Fitting a nanobody to a DUF5615 protein

The surface this nanobody covered was a patchwork of strand, loop and helix on a DUF5615 domain-containing protein from the bacterial candidate phyla. A phenylalanine and an isoleucine offered a nonpolar resting place, with charged side chains and exposed backbone groups nearby. All structures and binding outcomes described here were computed, and none was measured.

Target sequence: MKAIEMKFLLDENVAKSVAQGLREADFTVFHILDIGLVGATDEKVFAFAREKKLIIITHDKDFSNLIRFPLRKHYGVIILRLSNQTPPNVIFYLRRFLAARKNIKSKLVILSEGGARIIT

Starting nanobody sequence: QVQLQESGGGLVQAGGSLRLSCAASGTLFRIFRAGWYRQAPGKERELVAGITSGGSTNYADSVKGRFTISRDNAKNTVYLQMNSLKPEDTAVYYCAVGPPNGRDTPDYYLYWGQGTQVTVSS

A model of the two together, with the target as the first chain:
Amino acid sequence: MKAIEMKFLLDENVAKSVAQGLREADFTVFHILDIGLVGATDEKVFAFAREKKLIIITHDKDFSNLIRFPLRKHYGVIILRLSNQTPPNVIFYLRRFLAARKNIKSKLVILSEGGARIIT
Amino acid sequence: QVQLQESGGGLVQAGGSLRLSCAASGTLFRIFRAGWYRQAPGKERELVAGITSGGSTNYADSVKGRFTISRDNAKNTVYLQMNSLKPEDTAVYYCAVGPPNGRDTPDYYLYWGQGTQVTVSS
């Protein structure tokens, strides 16, 4: 497992148990609920992630808006489009996607059970 | 957001004592864990002491019995009492805070102070 440089910020719509599952895989993971950003606008979440060099993981498709959230302004965004949204399934597909990667800087990833669509 | 300011560093003779303070601004200090790290020239930053929001502490082996971390949540302040100082304690000391569910490693500390120099002369 070689994802030491990738650090994550889970949006408030992602279960905290997903954060724990990723930490058990040795990823550095923060959750909105634990860092005092509950109720923050998407723009504030994006600015925080940019400042701290964090990859955003969210169910919210609004983060796919490239005018509001330009690719060059972030370290990665993963939008979860799984049909099974239970935490074990989310953890499984996230870990599978991340297993062979060192970073996803400036990439928008749409993740489903069928695969990942990567927008660059 | 949280801003951290260290104070209390300086020059002290071996065997002496210093007390470092770290004043935090912002509303979330009392739920965050806090820690003191240090970095000597040419070395990696290392954990010196940590304290949870509930007051549980941990220490690097090199400082156990000599250093004491404490916190005052009413004043948003973290302290490091350093006794029996040795020349090898010479470093820049950094205060840091991070979320309660994170690990006690630098990657889980989201906010860092600018550092205060501690120099121990023999």

Residues are numbered sequentially along each chain, without an antibody numbering scheme. In the starting model, the nanobody's third binding loop, CDR3, supplied most of the interface. Its Pro99, Tyr108 and Leu110 gathered around target Phe30, while Phe32 from CDR1 leaned on target Ile35. A script made each candidate from the best design so far, called the reference, which at first was the starting nanobody.

The first candidate, N101Y with Y108H, was disfavored by the calculation. In the reference, binder Asn101 hydrogen-bonded to target Asp34, and binder Tyr108 to the backbone of target Phe27 and Val29. The candidate had no reliable binding geometry. Histidine may have been too short to reach that backbone, though the bulkier residue at 101 could also have been responsible.

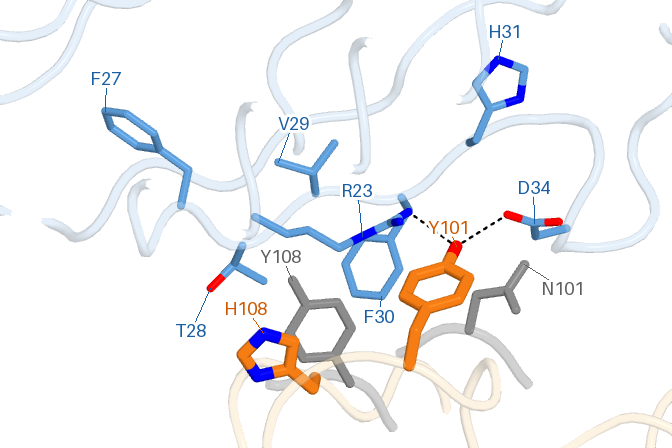
N101Y and Y108H, with old side chains in gray, new ones in orange and target residues, including Phe27, Val29 and Asp34, in blue. Throughout, dashed lines are the polar contacts of just the one model drawn; some don't hold up in repeat predictions, and the text doesn't count them.

Pairing D107Y with Y108H was also disfavored. Binder Asp107 had formed a salt bridge with target Lys7, a charge pairing that neutral tyrosine cannot supply. The model could not place this nanobody with confidence, and the shared Y108H was a suspect without being a proven cause.

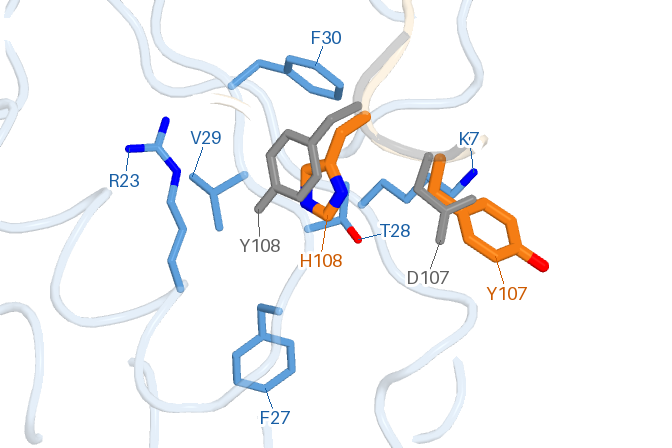
D107Y and Y108H laid onto the reference pose, near target Lys7, Phe27 and Val29.

R103I with Y108R came out behind the reference. Isoleucine removed the charge that binder Arg103 had paired with target Asp26, and arginine replaced the ring that had rested on target Thr28 and Phe30. Either loss might have mattered, but the new contacts remained uncertain.

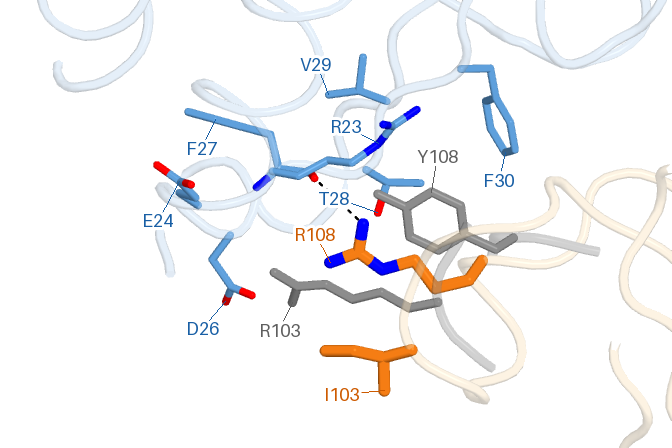
R103I and Y108R beside target Asp26, Thr28 and Phe30.

F32Y with N101Q was favored by the calculation and became the reference. Binder Tyr32 still lay against target Ile35 and added a hydrogen bond to its backbone. Tyrosine is phenylalanine plus a hydroxyl, so it can gain a polar partner while keeping its packing. Binder Gln101 stayed against target Asp34 without the earlier hydrogen bond, and binder Leu28 eased away from target Gly36. The new backbone bond was a plausible source of the gain, although neither replacement was tested alone.

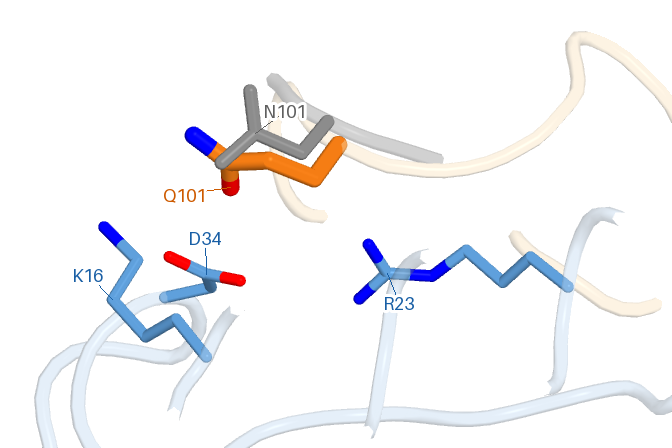
N101Q with target Lys16, Arg23 and Asp34.

Next came Y32E with Y111P, which the calculation strongly disfavored. These removed the binder rings that had met target Ile35 and Lys52, respectively, and no dependable complex emerged. Charged glutamate is a poor partner for isoleucine, and proline may have distorted the end of CDR3.

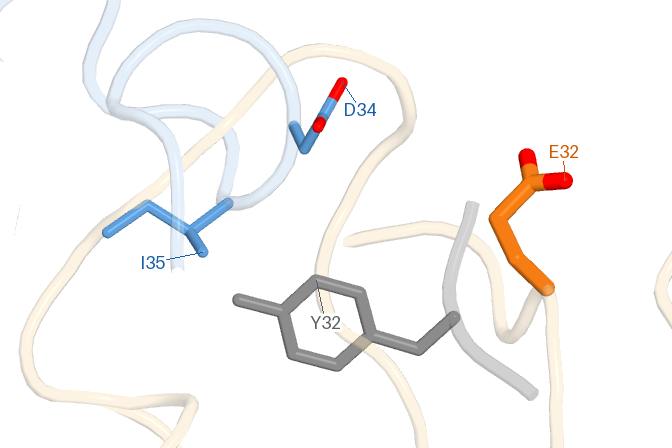
Y32E overlaid on the reference pose beside target Asp34 and Ile35.

The candidate carrying L28I and L110R fell far behind. Binder Leu28 had only grazed the target, whereas binder Leu110 had nestled against target Phe30 and Ile35 and hydrogen-bonded through its backbone to target Lys52. Putting a charge into that nonpolar contact seemed the likelier problem, but there was no trustworthy structure to confirm it.

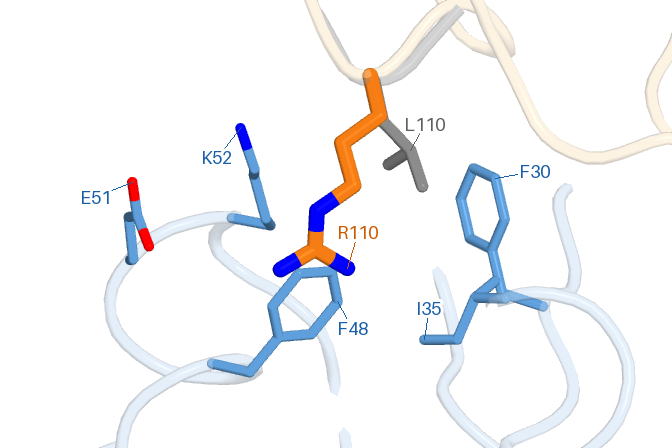
L110R superimposed on the reference pose among target Phe30, Ile35, Phe48 and Lys52.

Two arginines, D107R and Y108R, were heavily disfavored. Binder Asp107 had sat near target Glu5 as well as Lys7, so reversing its charge could in principle have relieved one repulsion while creating another. The ring and backbone bonds contributed by binder Tyr108 were given up too, and the calculation found no convincing placement.

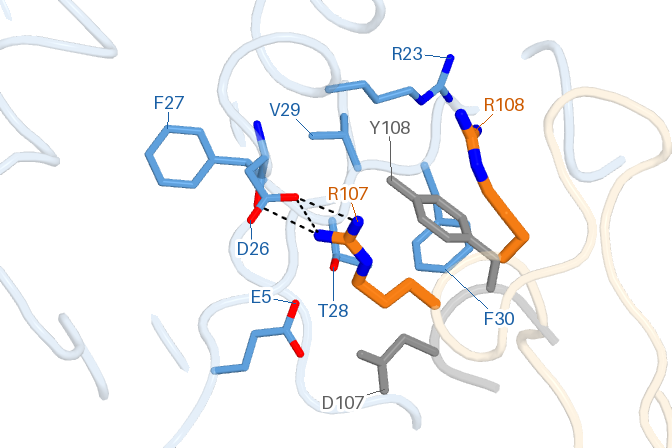
D107R and Y108R near target Glu5, Asp26, Thr28 and Phe30.

Combining Y32S with Y108R was disfavored by a wide margin, leaving the binding mode unresolved. Both binder tyrosines had joined side-chain packing to hydrogen bonding with the target backbone. Serine retained a hydroxyl but probably lacked the reach to target Ile35, while flexible arginine offered no aromatic ring to target Phe30.

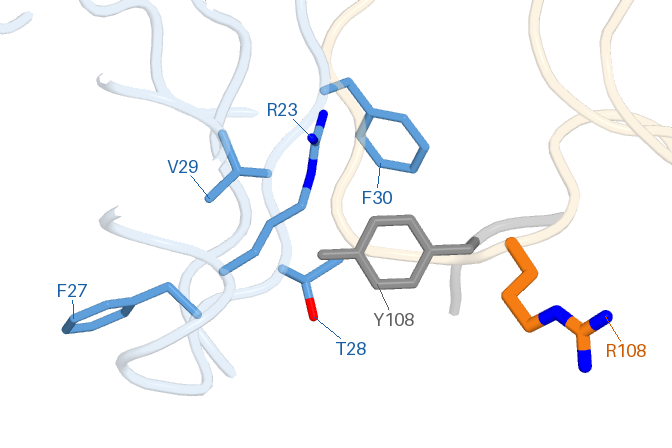
Y108R laid onto the reference pose, with target Arg23 and Phe27 through Phe30.

P99D with G102Q also fared far worse in the calculation. Binder Pro99 had pressed against target Phe30 and Ile35, and binder Gly102 had brushed target Arg23. No firm geometry was obtained. Burying an aspartate against nonpolar groups would be costly, and glutamine might have resisted a bend that glycine allowed.

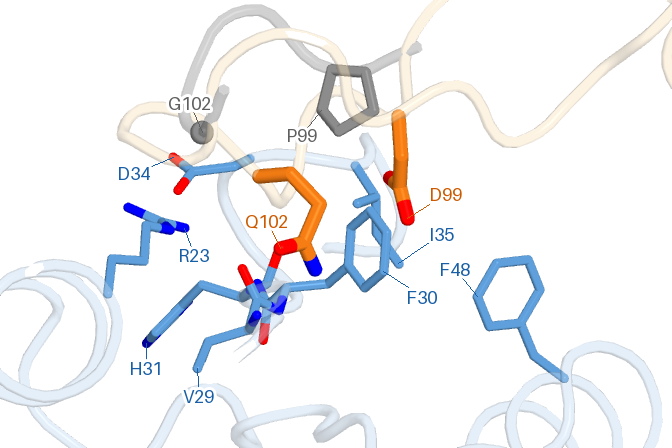
P99D and G102Q overlaid on the reference pose near target Arg23, Phe30 and Ile35.

P100N with R103P was strongly favored, and this candidate became the reference, retaining Tyr32 and Gln101. Binder position 100 had no stable target contact before or after. Binder Arg103 had made a salt bridge to target Asp26 and a hydrogen bond to the backbone of target Arg23, whereas Pro103 merely skimmed Arg23. Binder Asp107 also lost its packing against target Lys7, though their salt bridge survived. The contacts did not explain the gain. Relocating a proline may have helped CDR3 adopt a suitable shape.

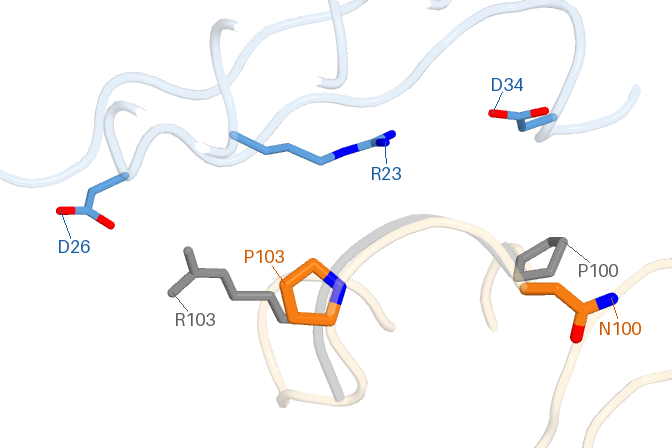
P100N and R103P with target Arg23, Asp26 and Asp34.

Against this reference, Y32G with L110G was sharply disfavored. Binder Leu110 had by then been touching target Phe48 as well as Phe30 and Ile35, with binder Tyr32 also covering Ile35. Glycine removed both side chains and added flexibility, which could explain why no clear docking arrangement appeared.

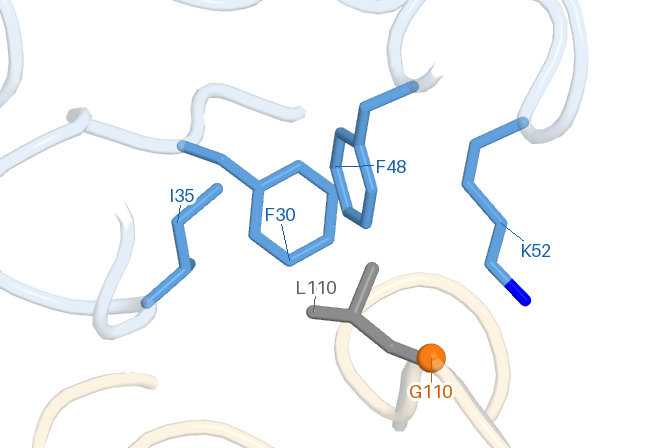
L110G superimposed on the reference pose beside target Phe30, Ile35 and Phe48.

For G102N with D107F, the calculation was again strongly unfavorable. Phenylalanine could not keep the salt bridge from binder Asp107 to target Lys7, and asparagine added bulk where binder Gly102 had lightly met target Arg23. Where either new side chain would settle was unclear.

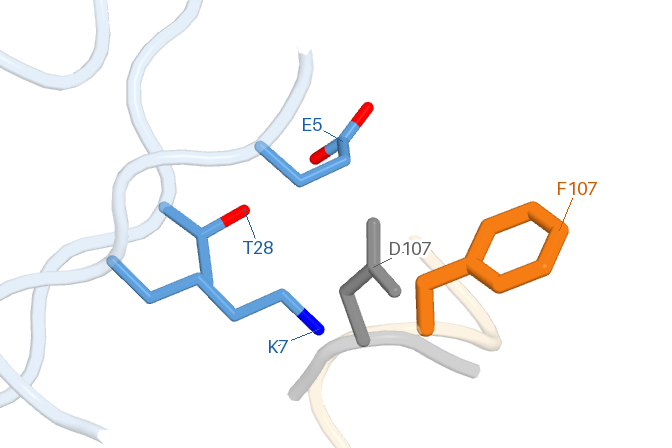
D107F laid onto the reference pose near target Glu5, Lys7 and Thr28.

P99R with G102Q was heavily disfavored and yielded no credible complex. Binder Pro99 had fitted against target Phe30, Asp34 and Ile35. Both charges had now done badly at 99, consistent with a need for a compact nonpolar residue, but both candidates also carried G102Q, which could have caused the two setbacks.

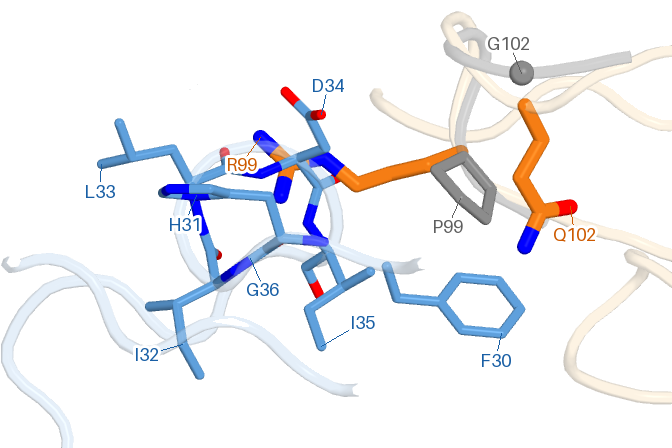
P99R and G102Q overlaid on the reference pose along target Phe30 through Gly36.

The aromatic exchanges Y32H and Y108F were strongly disfavored as well. Phenylalanine lacked the hydroxyl that presumably linked binder Tyr108 to the backbone of target Phe27 and Val29, and histidine shortened the reach toward target Ile35. Although the new interface could not be resolved, the result suggested that a ring alone was insufficient at one or both positions.

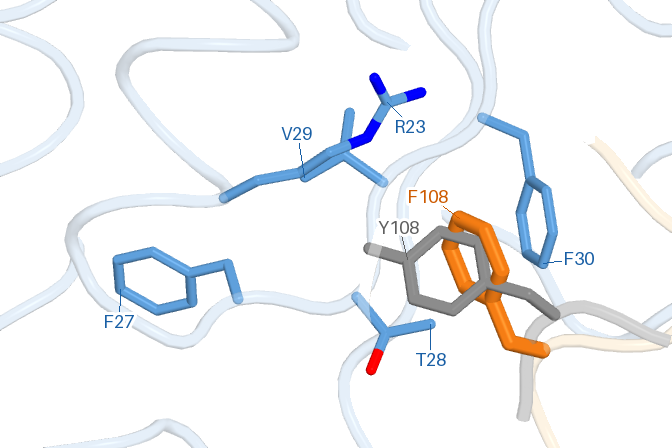
Y108F beside target Arg23, Phe27, Thr28, Val29 and Phe30.

T52S with Q101D was roughly neutral, so the reference stayed. Binder position 52, in CDR2, had no lasting target contact with either side chain. Binder Gln101 had hydrogen-bonded to target Asp34 in this reference. Asp101 instead formed a salt bridge with target Arg23 while sitting against the like-charged Asp34, and binder Tyr108 gained a hydrogen bond to the same arginine. The gains and costs may have cancelled.

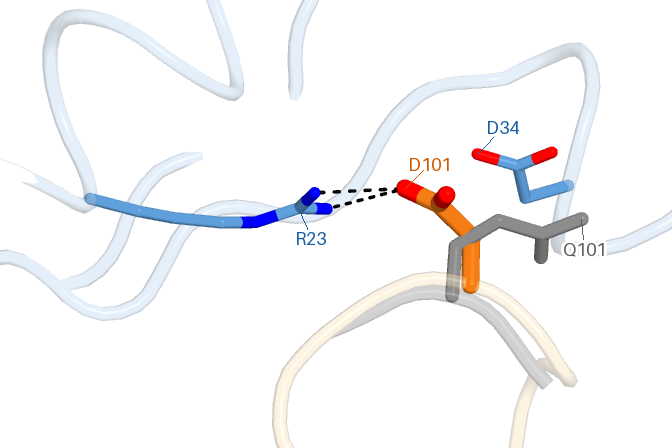
Q101D with target Arg23 and Asp34.

P99Y with Y108E was disfavored by a large margin, and its placement was uncertain. Both original binder residues had lain against target Phe30. Tyrosine may have crowded the space that proline filled, while glutamate replaced an aromatic surface with a charge.

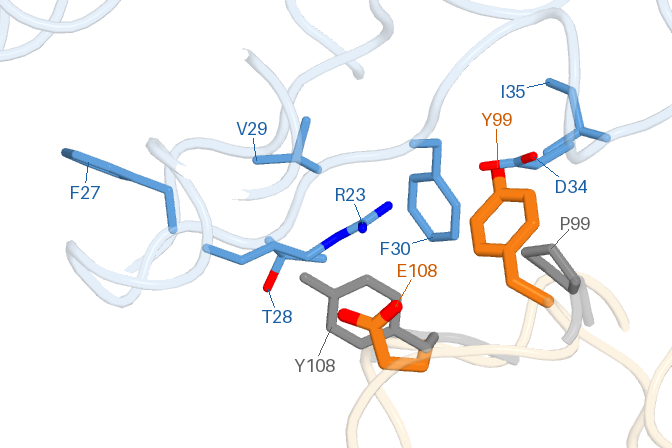
P99Y and Y108E laid onto the reference pose near target Thr28, Phe30 and Ile35.

The best design overall carried F32Y, P100N, N101Q and R103P. The calculation strongly favored it over the starting nanobody, and its interface was predicted with confidence.

Final nanobody sequence: QVQLQESGGGLVQAGGSLRLSCAASGTLFRIYRAGWYRQAPGKERELVAGITSGGSTNYADSVKGRFTISRDNAKNTVYLQMNSLKPEDTAVYYCAVGPNQGPDTPDYYLYWGQGTQVTVSS

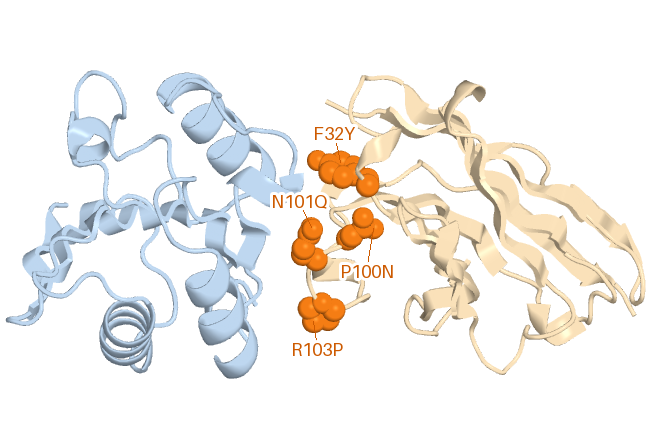
The whole final complex, with the target in pale blue, the binder in pale orange and side chains that differ from the start as orange spheres.

The predictions favored a binder that covered target Phe30 and Ile35 with nonpolar surfaces and hydrogen-bonded to the nearby backbone. On the nanobody, that meant a compact proline at 99, a hydrophobic leucine at 110, and tyrosines at 32 and 108 supplying both rings and hydroxyls. Around them, binder Asp107 paired with target Lys7, binder Tyr111 rested on target Lys52, and binder Gln1 hydrogen-bonded to target Glu51. Binder position 101 accommodated either glutamine or aspartate beside target Asp34. Asn100 and Pro103 were favored together despite little direct contact, even at the price of a salt bridge.

Because replacements came in pairs, the lessons for individual positions remained inferences. On that evidence, the predictions favored keeping binder Gly102 and the acid at 107, leaving both backbone-binding tyrosines intact, and avoiding charges, gaps or extra bulk where the binder met the target's nonpolar patch.